# Side-chain replacements in a nanobody designed against a NifU domain-containing protein

The target was a nitrogen-fixing NifU domain-containing protein from Acidobacteriaceae.

Target sequence: MAASAVVIESIGENQSASAASPQPRKPSEFKVQTDRVEKLAARLEQANDPETRATALELVQSVIELHGAALQALIDRCIATEEGERILNEALQDDLVSSMFLLHNLHPDDLETRVLRGIESVRPYLQEHGGDCELAGLDNGIVRLRLHGNCGSCPSSSLTLKNAVEEALFQAAPDIKEIIAENSAAKPATSNLVMIQ

Starting nanobody, numbered sequentially along the chain: EVQLVESGGGLVQAGGSLRLSCAASGSISRINFKRWYRQAPGKQRELVASINYLRSTLYVDSVKGRFTISRDNAENTLYLQMNSLKPEDTAVYYCWDSTFGINAVSYWGQGTQVTVSS

Folding the sequences together gives this model.
Amino acid sequence: MAASAVVIESIGENQSASAASPQPRKPSEFKVQTDRVEKLAARLEQANDPETRATALELVQSVIELHGAALQALIDRCIATEEGERILNEALQDDLVSSMFLLHNLHPDDLETRVLRGIESVRPYLQEHGGDCELAGLDNGIVRLRLHGNCGSCPSSSLTLKNAVEEALFQAAPDIKEIIAENSAAKPATSNLVMIQ
Amino acid sequence: EVQLVESGGGLVQAGGSLRLSCAASGSISRINFKRWYRQAPGKQRELVASINYLRSTLYVDSVKGRFTISRDNAENTLYLQMNSLKPEDTAVYYCWDSTFGINAVSYWGQGTQVTVSS
Repeated sequence: MAASAVVIESIGENQSASAASPQPRKPSEFKVQTDRVEKLAARLEQANDPETRATALELVQSVIELHGAALQALIDRCIATEEGERILNEALQDDLVSSMFLLHNLHPDDLETRVLRGIESVRPYLQEHGGDCELAGLDNGIVRLRLHGNCGSCPSSSLTLKNAVEEALFQAAPDIKEIIAENSAAKPATSNLVMIQ
Repeated sequence: EVQLVESGGGLVQAGGSLRLSCAASGSISRINFKRWYRQAPGKQRELVASINYLRSTLYVDSVKGRFTISRDNAENTLYLQMNSLKPEDTAVYYCWDSTFGINAVSYWGQGTQVTVSS
């Protein structure tokens, strides 16, 4: 039923999934607008008239697809030249641009790649505090992390490290649905993904 | 329908090099994510390398420094330069391509055999 609304709801929910953080933060303009769209879509799904509900949800999906098609056409022209690729790479450092690419499933990196980047971004901080983490699994938007050292211990001092990991992951991959931490003594030996840029 | 066609496989002595290519039999969007996978006899298919449409790359540790993934966006063709080959690299190599957008579609190649003799 609500395919467009489901996509929007997933992105909006992931962007606000730091419910464990005690400090409120002002949401970005993108987050504010996606939350509004999510709420309106939820109201439409509760409408009593099935035909009106279906038509309204189809309208929302069609508008999203129209904008996605336009964005895709723009990207195609950009990647025809090296200069256009460079400009697009730079534009993707802007959170709003990156979020729009994710909304339309046009971001150049898949979810696993973006999660791995988030882990690498926080790894120096973890190592300074005697810890480390690695990706243990990724399925259906659920990220499973294996924590080592102080990150795996449960005292309140490790809560700050968990919050830093979660913040880095949601910054790199705002479309994550859930992060689950698992304690482990050893990492797998066989297949490691390494970003080369 | 569209099919991905690998070429460039073959038999090579350890320490040698091969260059694999993958082209589509039809039109596929250049806004895509491309990968090489390999499958050795009796093993599961495993990722070797990937490259996104802005040419950012990722490799598994066992091939890093020896293999180079690249793409030609004008022809939407994927390459894998394999240097310093080892007998453990012996496998069927598959290209994989996934388009983006709401109607994203993925495609697999038929595979090309790479055999590295000791």

All structures and effects on binding were computed predictions, not measurements.

## Isoleucine 31 to arginine and asparagine 52 to methionine

This design was predicted to bind far worse than the starting sequence. In CDR1, Arg31 formed a salt bridge with target Asp76 but gave up the packing against target Ile75, while binder Arg30 lost its bonds to Asp76. In CDR2, Met52 still touched target Pro108, but its nonpolar side chain could not reproduce the hydrogen bond to target Asp109. The pose shifted, and either replacement may have been responsible.

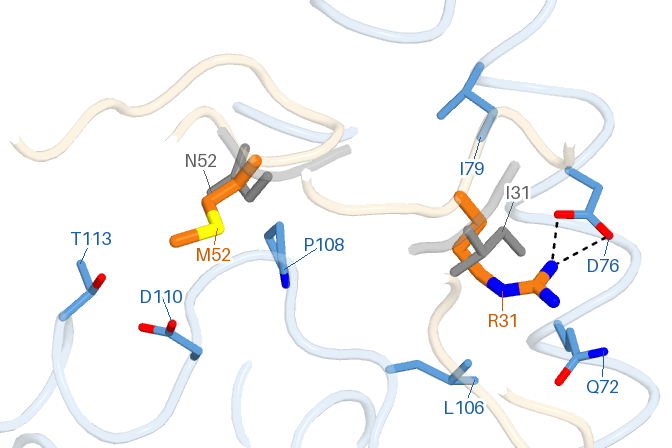
Isoleucine 31 to arginine and asparagine 52 to methionine, with old side chains in gray, new ones in orange and target residues, including Asp76 and Pro108, in blue. In every panel, a dashed line is a polar contact in that particular model; some don't hold up in repeat predictions, and the text doesn't count them.

## Leucine 58 to glutamate

This CDR2 replacement was predicted to be tolerated, and the parent sequence was retained. Leucine had packed against target Leu193 and Met195, whereas glutamate only grazed target Thr113 in a shifted pose. That hydrophobic contact therefore appeared dispensable.

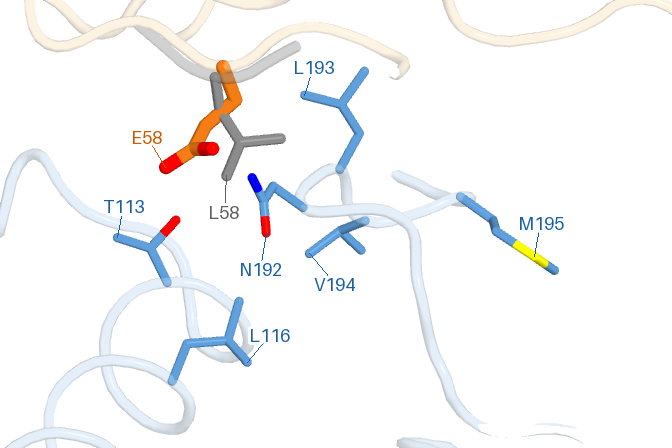
Leucine 58 to glutamate, near target Thr113, Leu193 and Met195.

## Leucine 58 to tryptophan and glycine 101 to glutamine

Together, these replacements were predicted to destabilize the complex severely. No reliable binding mode emerged, so the new contacts could not be assessed. Both added bulk, one in CDR2 and the other in CDR3, where the glycine backbone had hydrogen-bonded to target Asn105.

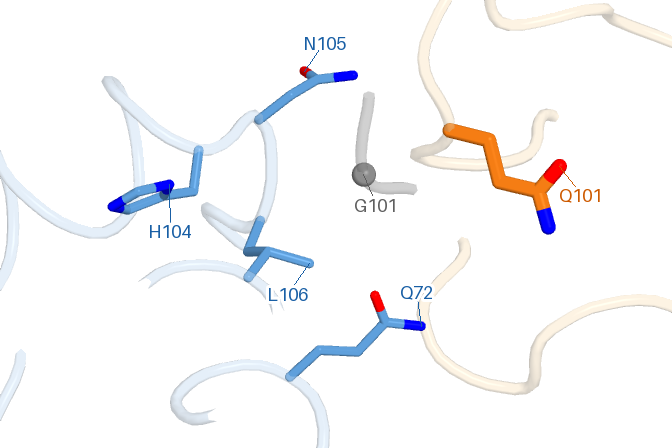
Glycine 101 to glutamine, near target His104, Asn105 and Leu106.

## Lysine 34 to asparagine and phenylalanine 100 to asparagine

The pair was predicted to stabilize the complex, and this design became the parent sequence. Neither residue at CDR1 position 34 made a persistent target contact. In CDR3, Phe100 had rested against target Asn105 and Leu106, whereas the amide-bearing Asn100 hydrogen-bonded to the backbone of target His107.

As the pose shifted, binder Arg35 gained a salt bridge with target Glu112 and a hydrogen bond to Thr113, although binder Arg30 released target Asp76. The benefit may have come from this broader rearrangement and could not be assigned to either replacement.

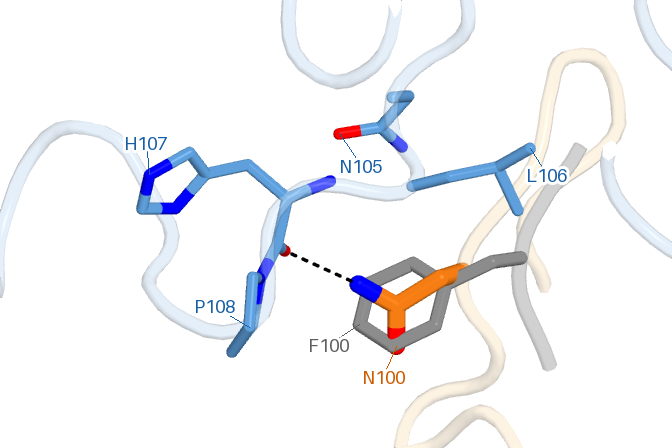
Phenylalanine 100 to asparagine, beside target Asn105, Leu106 and His107.

## Arginine 35 to lysine and threonine 99 to arginine

Predicted binding improved, and both replacements were carried forward. In CDR1, Lys35 preserved the positive charge and the salt bridges with target Asp110 and Glu112, but lost the hydrogen bond to Thr113. CDR3 position 99 had no lasting target contact before or after. Binder Phe33 gained packing against target Asp109, but the contacts offered little further explanation.

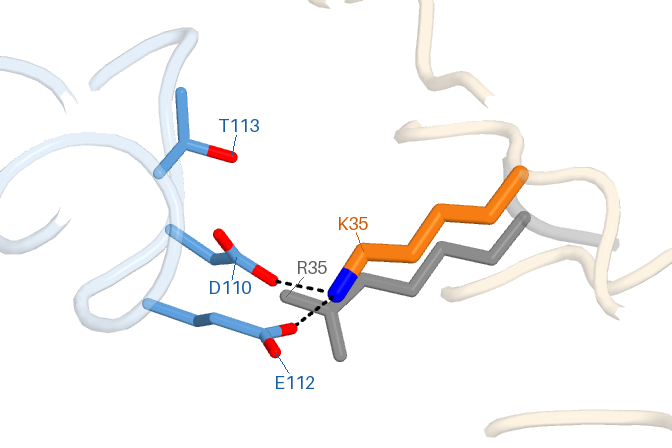
Arginine 35 to lysine, facing target Asp110, Glu112 and Thr113.

## Isoleucine 102 to leucine

This conservative CDR3 replacement was predicted to be neutral and was not kept. Isoleucine had only brushed target His104, while leucine packed against target Glu65. Binder Asn100 also gained a hydrogen bond to the backbone of target Asn105, without evident benefit.

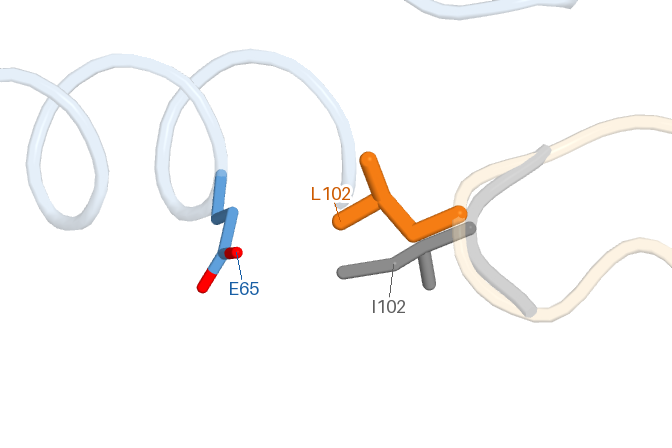
Isoleucine 102 to leucine, with target Glu65.

## Threonine 57 to glutamine and glycine 101 to histidine

The design was predicted to bind worse than the parent sequence. In CDR2, Gln57 lost the hydrogen bond that the threonine backbone had made to target Arg117. In CDR3, His101 kept the backbone pairing with target Asn105 and added packing against Leu106. A side chain could thus fit at position 101, although neither replacement was cleared of causing the decline.

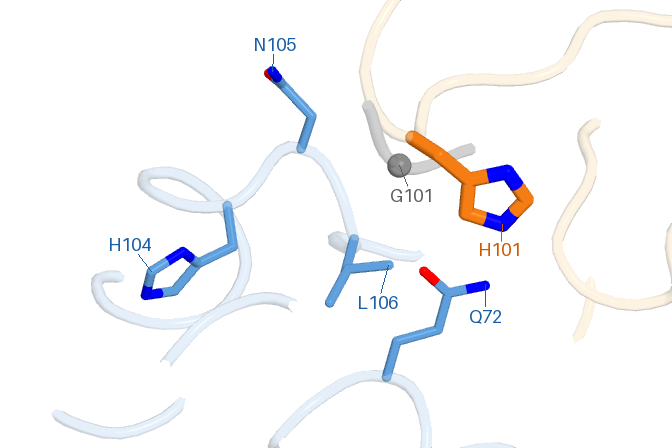
Glycine 101 to histidine, beside target Asn105 and Leu106.

## Phenylalanine 33 to valine and arginine 55 to leucine

These replacements were predicted to be tolerated, leaving the parent sequence in place. In CDR1, Phe33 had covered target Pro108, Asp109, Asp110 and Thr113, a surface the smaller valine scarcely reached. In CDR2, uncharged Leu55 forfeited the salt bridge with target Glu85. Neither original contact seemed essential, though a shifted pose and a new hydrogen bond from binder Asn100 to target Asn105 may have compensated.

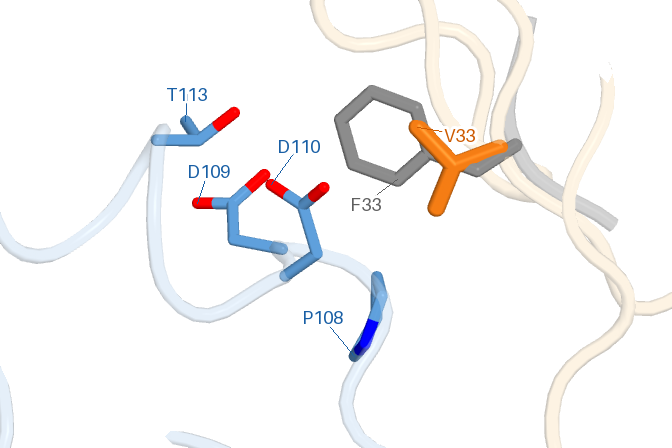
Phenylalanine 33 to valine, opposite target Pro108, Asp109, Asp110 and Thr113.

## Leucine 54 to phenylalanine

This single CDR2 replacement was predicted to be highly damaging. Leucine had packed among target Glu85, Leu88, Asn89 and Pro108. Phenylalanine kept those neighbors and also reached target Leu92, while binder Leu58 lost contact with target Thr113. More extensive packing was therefore no advantage, possibly because the rigid ring suited the site less well than a branched aliphatic chain.

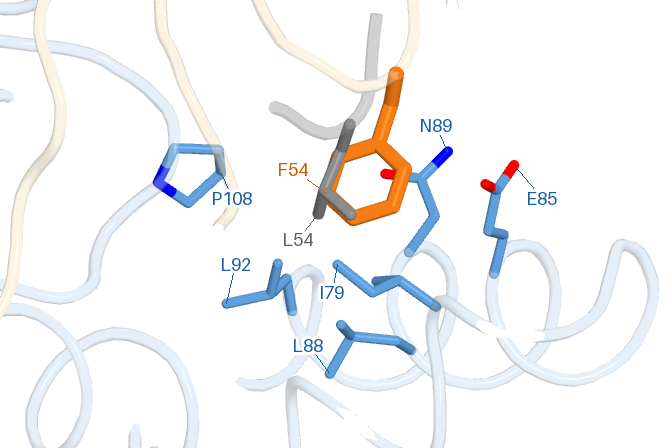
Leucine 54 to phenylalanine, among target Glu85, Leu88, Asn89, Leu92 and Pro108.

## Arginine 30 to lysine and serine 50 to threonine

Predicted binding was essentially unchanged, and neither replacement was adopted. In CDR1, Arg30 had packed against target Ile79, hydrogen-bonded to its backbone and paired with Glu85, whereas lysine merely skimmed Ile79. CDR2 position 50 remained in marginal contact with target Thr113. A new salt bridge between framework Lys64 and target Glu120 may have offset the losses.

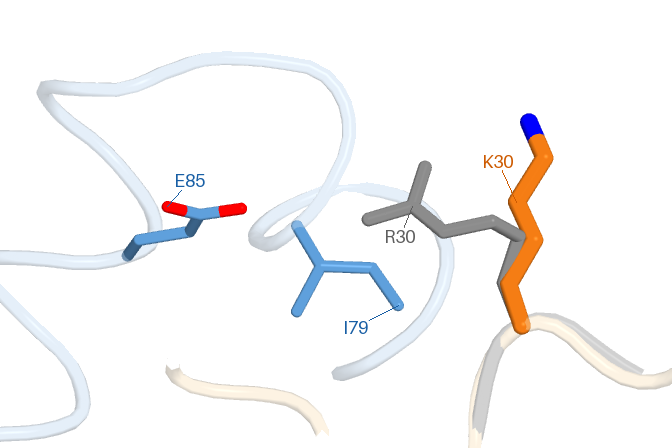
Arginine 30 to lysine, near target Ile79 and Glu85.

## Phenylalanine 33 to glutamate

This CDR1 replacement was predicted to be advantageous, and it entered the parent sequence. Phenylalanine had offered only packing, whereas Glu33 packed against target Asp109 and Asp110 and hydrogen-bonded to Thr113 and the Asp110 backbone. The Leu54 backbone of the binder also gained a hydrogen bond to target Asn89, although binder Ser56 lost one to target Arg117.

Placing a carboxylate beside two aspartates would ordinarily be unfavorable. The new hydrogen bonds presumably outweighed the repulsion, perhaps helped by the positive charge of binder Lys35.

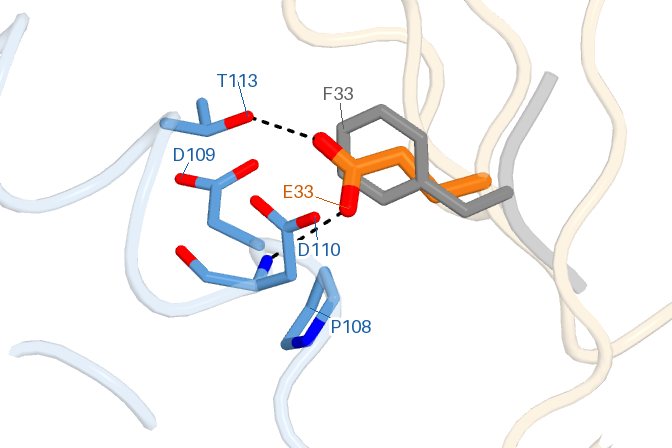
Phenylalanine 33 to glutamate, against target Asp109, Asp110 and Thr113.

## Asparagine 52 to histidine and asparagine 100 to histidine

The two histidines were predicted to destabilize the complex. In CDR2, His52 still packed against target Pro108 but lost the hydrogen bond to Asp109. In CDR3, His100 retained its contacts with target Leu106 and His107 and added packing and a hydrogen bond at Pro108. The loss at position 52 was the likelier cause, though it was not isolated.

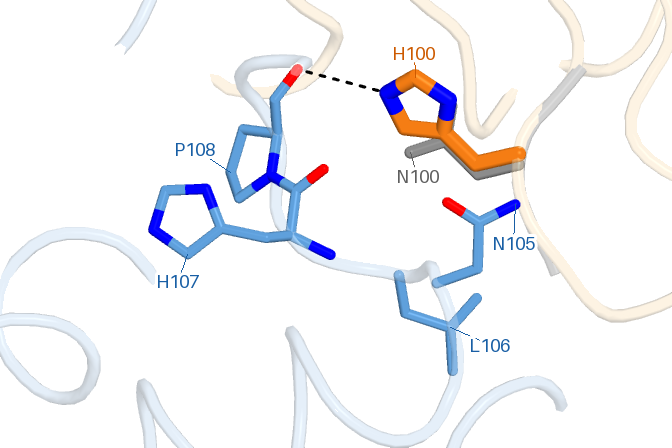
Asparagine 100 to histidine, along target Leu106, His107 and Pro108.

## Asparagine 52 to lysine and leucine 58 to tyrosine

Far worse binding was predicted for this CDR2 pair. Lys52 formed a salt bridge with target Asp109 but left Pro108, and Tyr58 abandoned the packing against target Leu116 and Arg117. In the shifted pose, binder Glu33 lost its contact with target Asp109 and its hydrogen bond to Asp110. Complementary charge and additional backbone bonds at binder Asn100 apparently could not compensate.

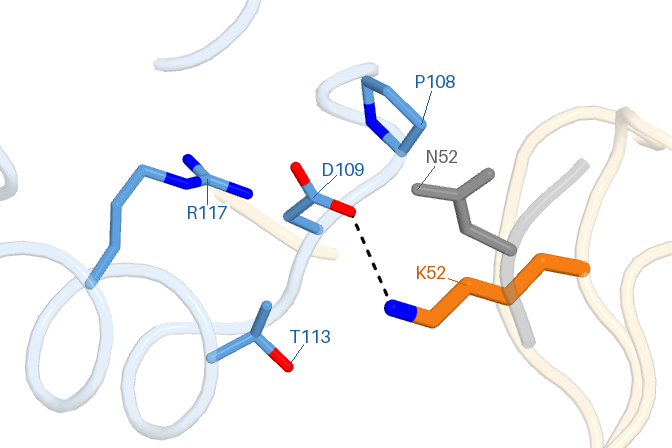
Asparagine 52 to lysine, near target Pro108 and Asp109.

## Asparagine 52 to glycine and tyrosine 53 to arginine

These adjacent CDR2 replacements were predicted to be severely damaging, and the binder could not be placed with confidence. Tyr53 had packed against target Ile75, Ile79 and Pro108 while hydrogen-bonding to the Leu106 backbone. Arginine was probably a poor match for that nonpolar patch, and glycine had no side chain with which to reach target Asp109.

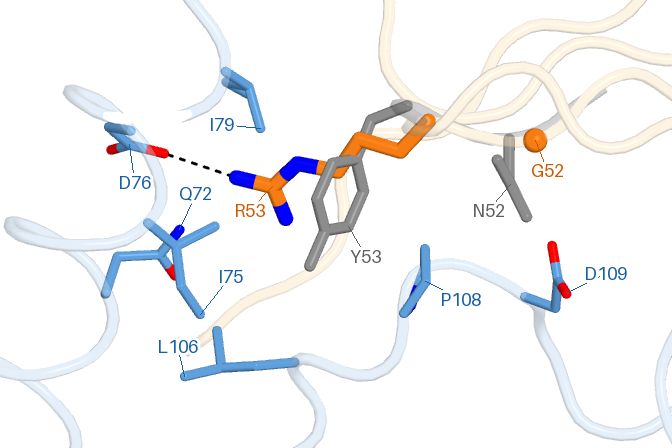
Tyrosine 53 to arginine and asparagine 52 to glycine, near target Ile75, Ile79, Pro108 and Asp109.

## Leucine 54 to lysine

Lysine at this CDR2 position was predicted to destabilize the complex greatly. The binder adopted a different pose, with Lys54 only glancing target Glu85 and Asn89 and no longer packing against Leu88 or Pro108. Together with the phenylalanine result, this suggested that the site required both the hydrophobicity and the shape of leucine.

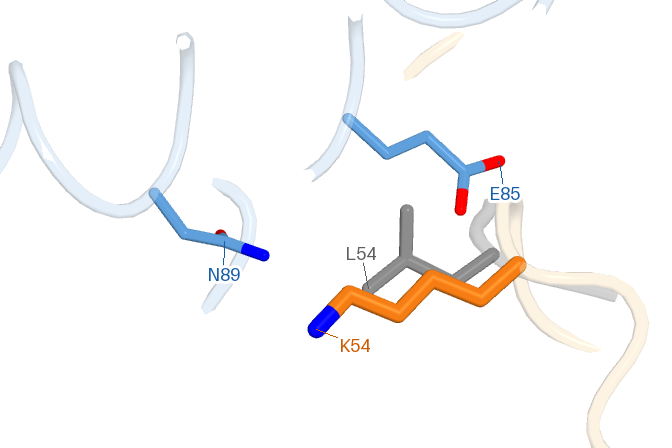
Leucine 54 to lysine, with the old binder laid onto the new pose beside target Glu85 and Asn89.

## Isoleucine 31 to leucine and asparagine 52 to arginine

This design was predicted to bind much worse and yielded no dependable pose. In CDR1, Ile31 had packed against target Gln72 and Ile75, and leucine changed only its branching. The long, charged arginine in CDR2 was the more drastic replacement and plausibly the more disruptive.

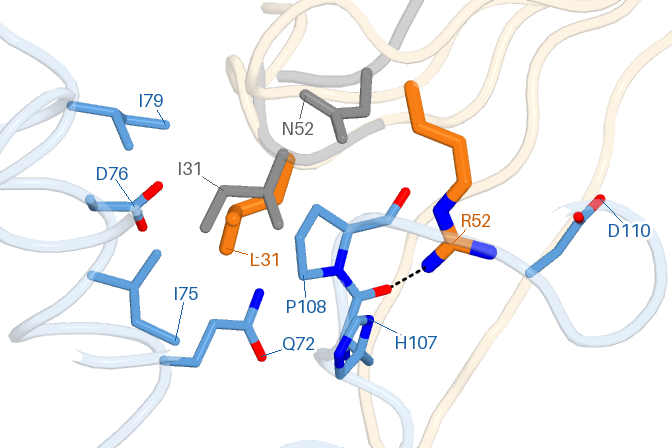
Isoleucine 31 to leucine and asparagine 52 to arginine, near target Gln72, Ile75 and Pro108.

## Lysine 35 to glycine and tyrosine 53 to aspartate

A large loss of binding was predicted, with the binder's position left uncertain. Glycine removed the CDR1 charge that had bridged target Asp110 and Glu112, while aspartate put a short, charged side chain where the CDR2 tyrosine had met target Ile75 and Ile79. Either could have accounted for the loss.

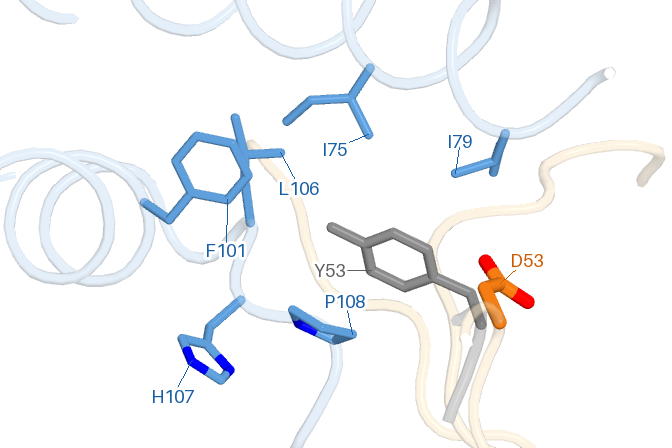
Tyrosine 53 to aspartate, near target Ile75, Ile79, Leu106 and Pro108.

## The final design and the target's preferences

The best design combined phenylalanine 33 to glutamate, lysine 34 to asparagine, arginine 35 to lysine, threonine 99 to arginine and phenylalanine 100 to asparagine. It was predicted to bind far better than the starting nanobody, with a confidently modelled interface.

Final sequence: EVQLVESGGGLVQAGGSLRLSCAASGSISRINENKWYRQAPGKQRELVASINYLRSTLYVDSVKGRFTISRDNAENTLYLQMNSLKPEDTAVYYCWDSRNGINAVSYWGQGTQVTVSS

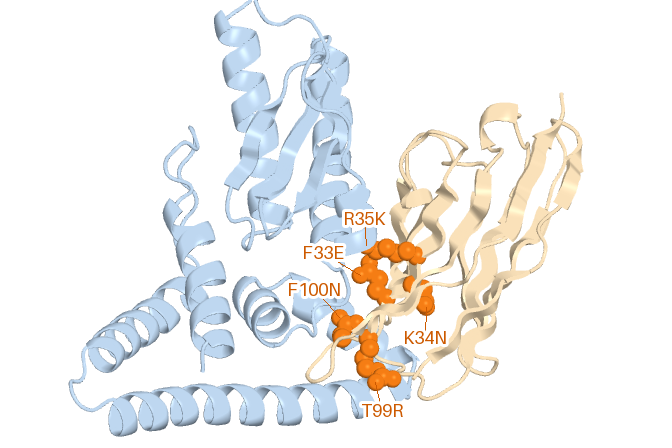
The final complex, with the target in pale blue, the binder in pale orange and side chains that differ from the start as orange spheres.

The predictions favored a CDR2 core gathered around target Pro108: a small polar Asn52 bonded to target Asp109, an aromatic Tyr53 against target Ile75 and Ile79, and an aliphatic Leu54 against target Leu88. Only position 54 was tested alone, but every design altering any of these residues fared worse.

Around that core, the predictions favored a hydrogen-bonding glutamate at binder position 33 and a positive charge at 35, facing target Asp110 and Glu112. Binder Asn100 and Gly101 supplied hydrogen bonds to the backbone of the target's Asn105–His107 loop, while positions 30, 50, 55 and 102 accepted the replacements tried, as 58 did glutamate. The predictions argued against bulky or charged residues at 52, charge at 53, an aromatic ring or lysine at 54, and trading the fit of this core for a new salt bridge.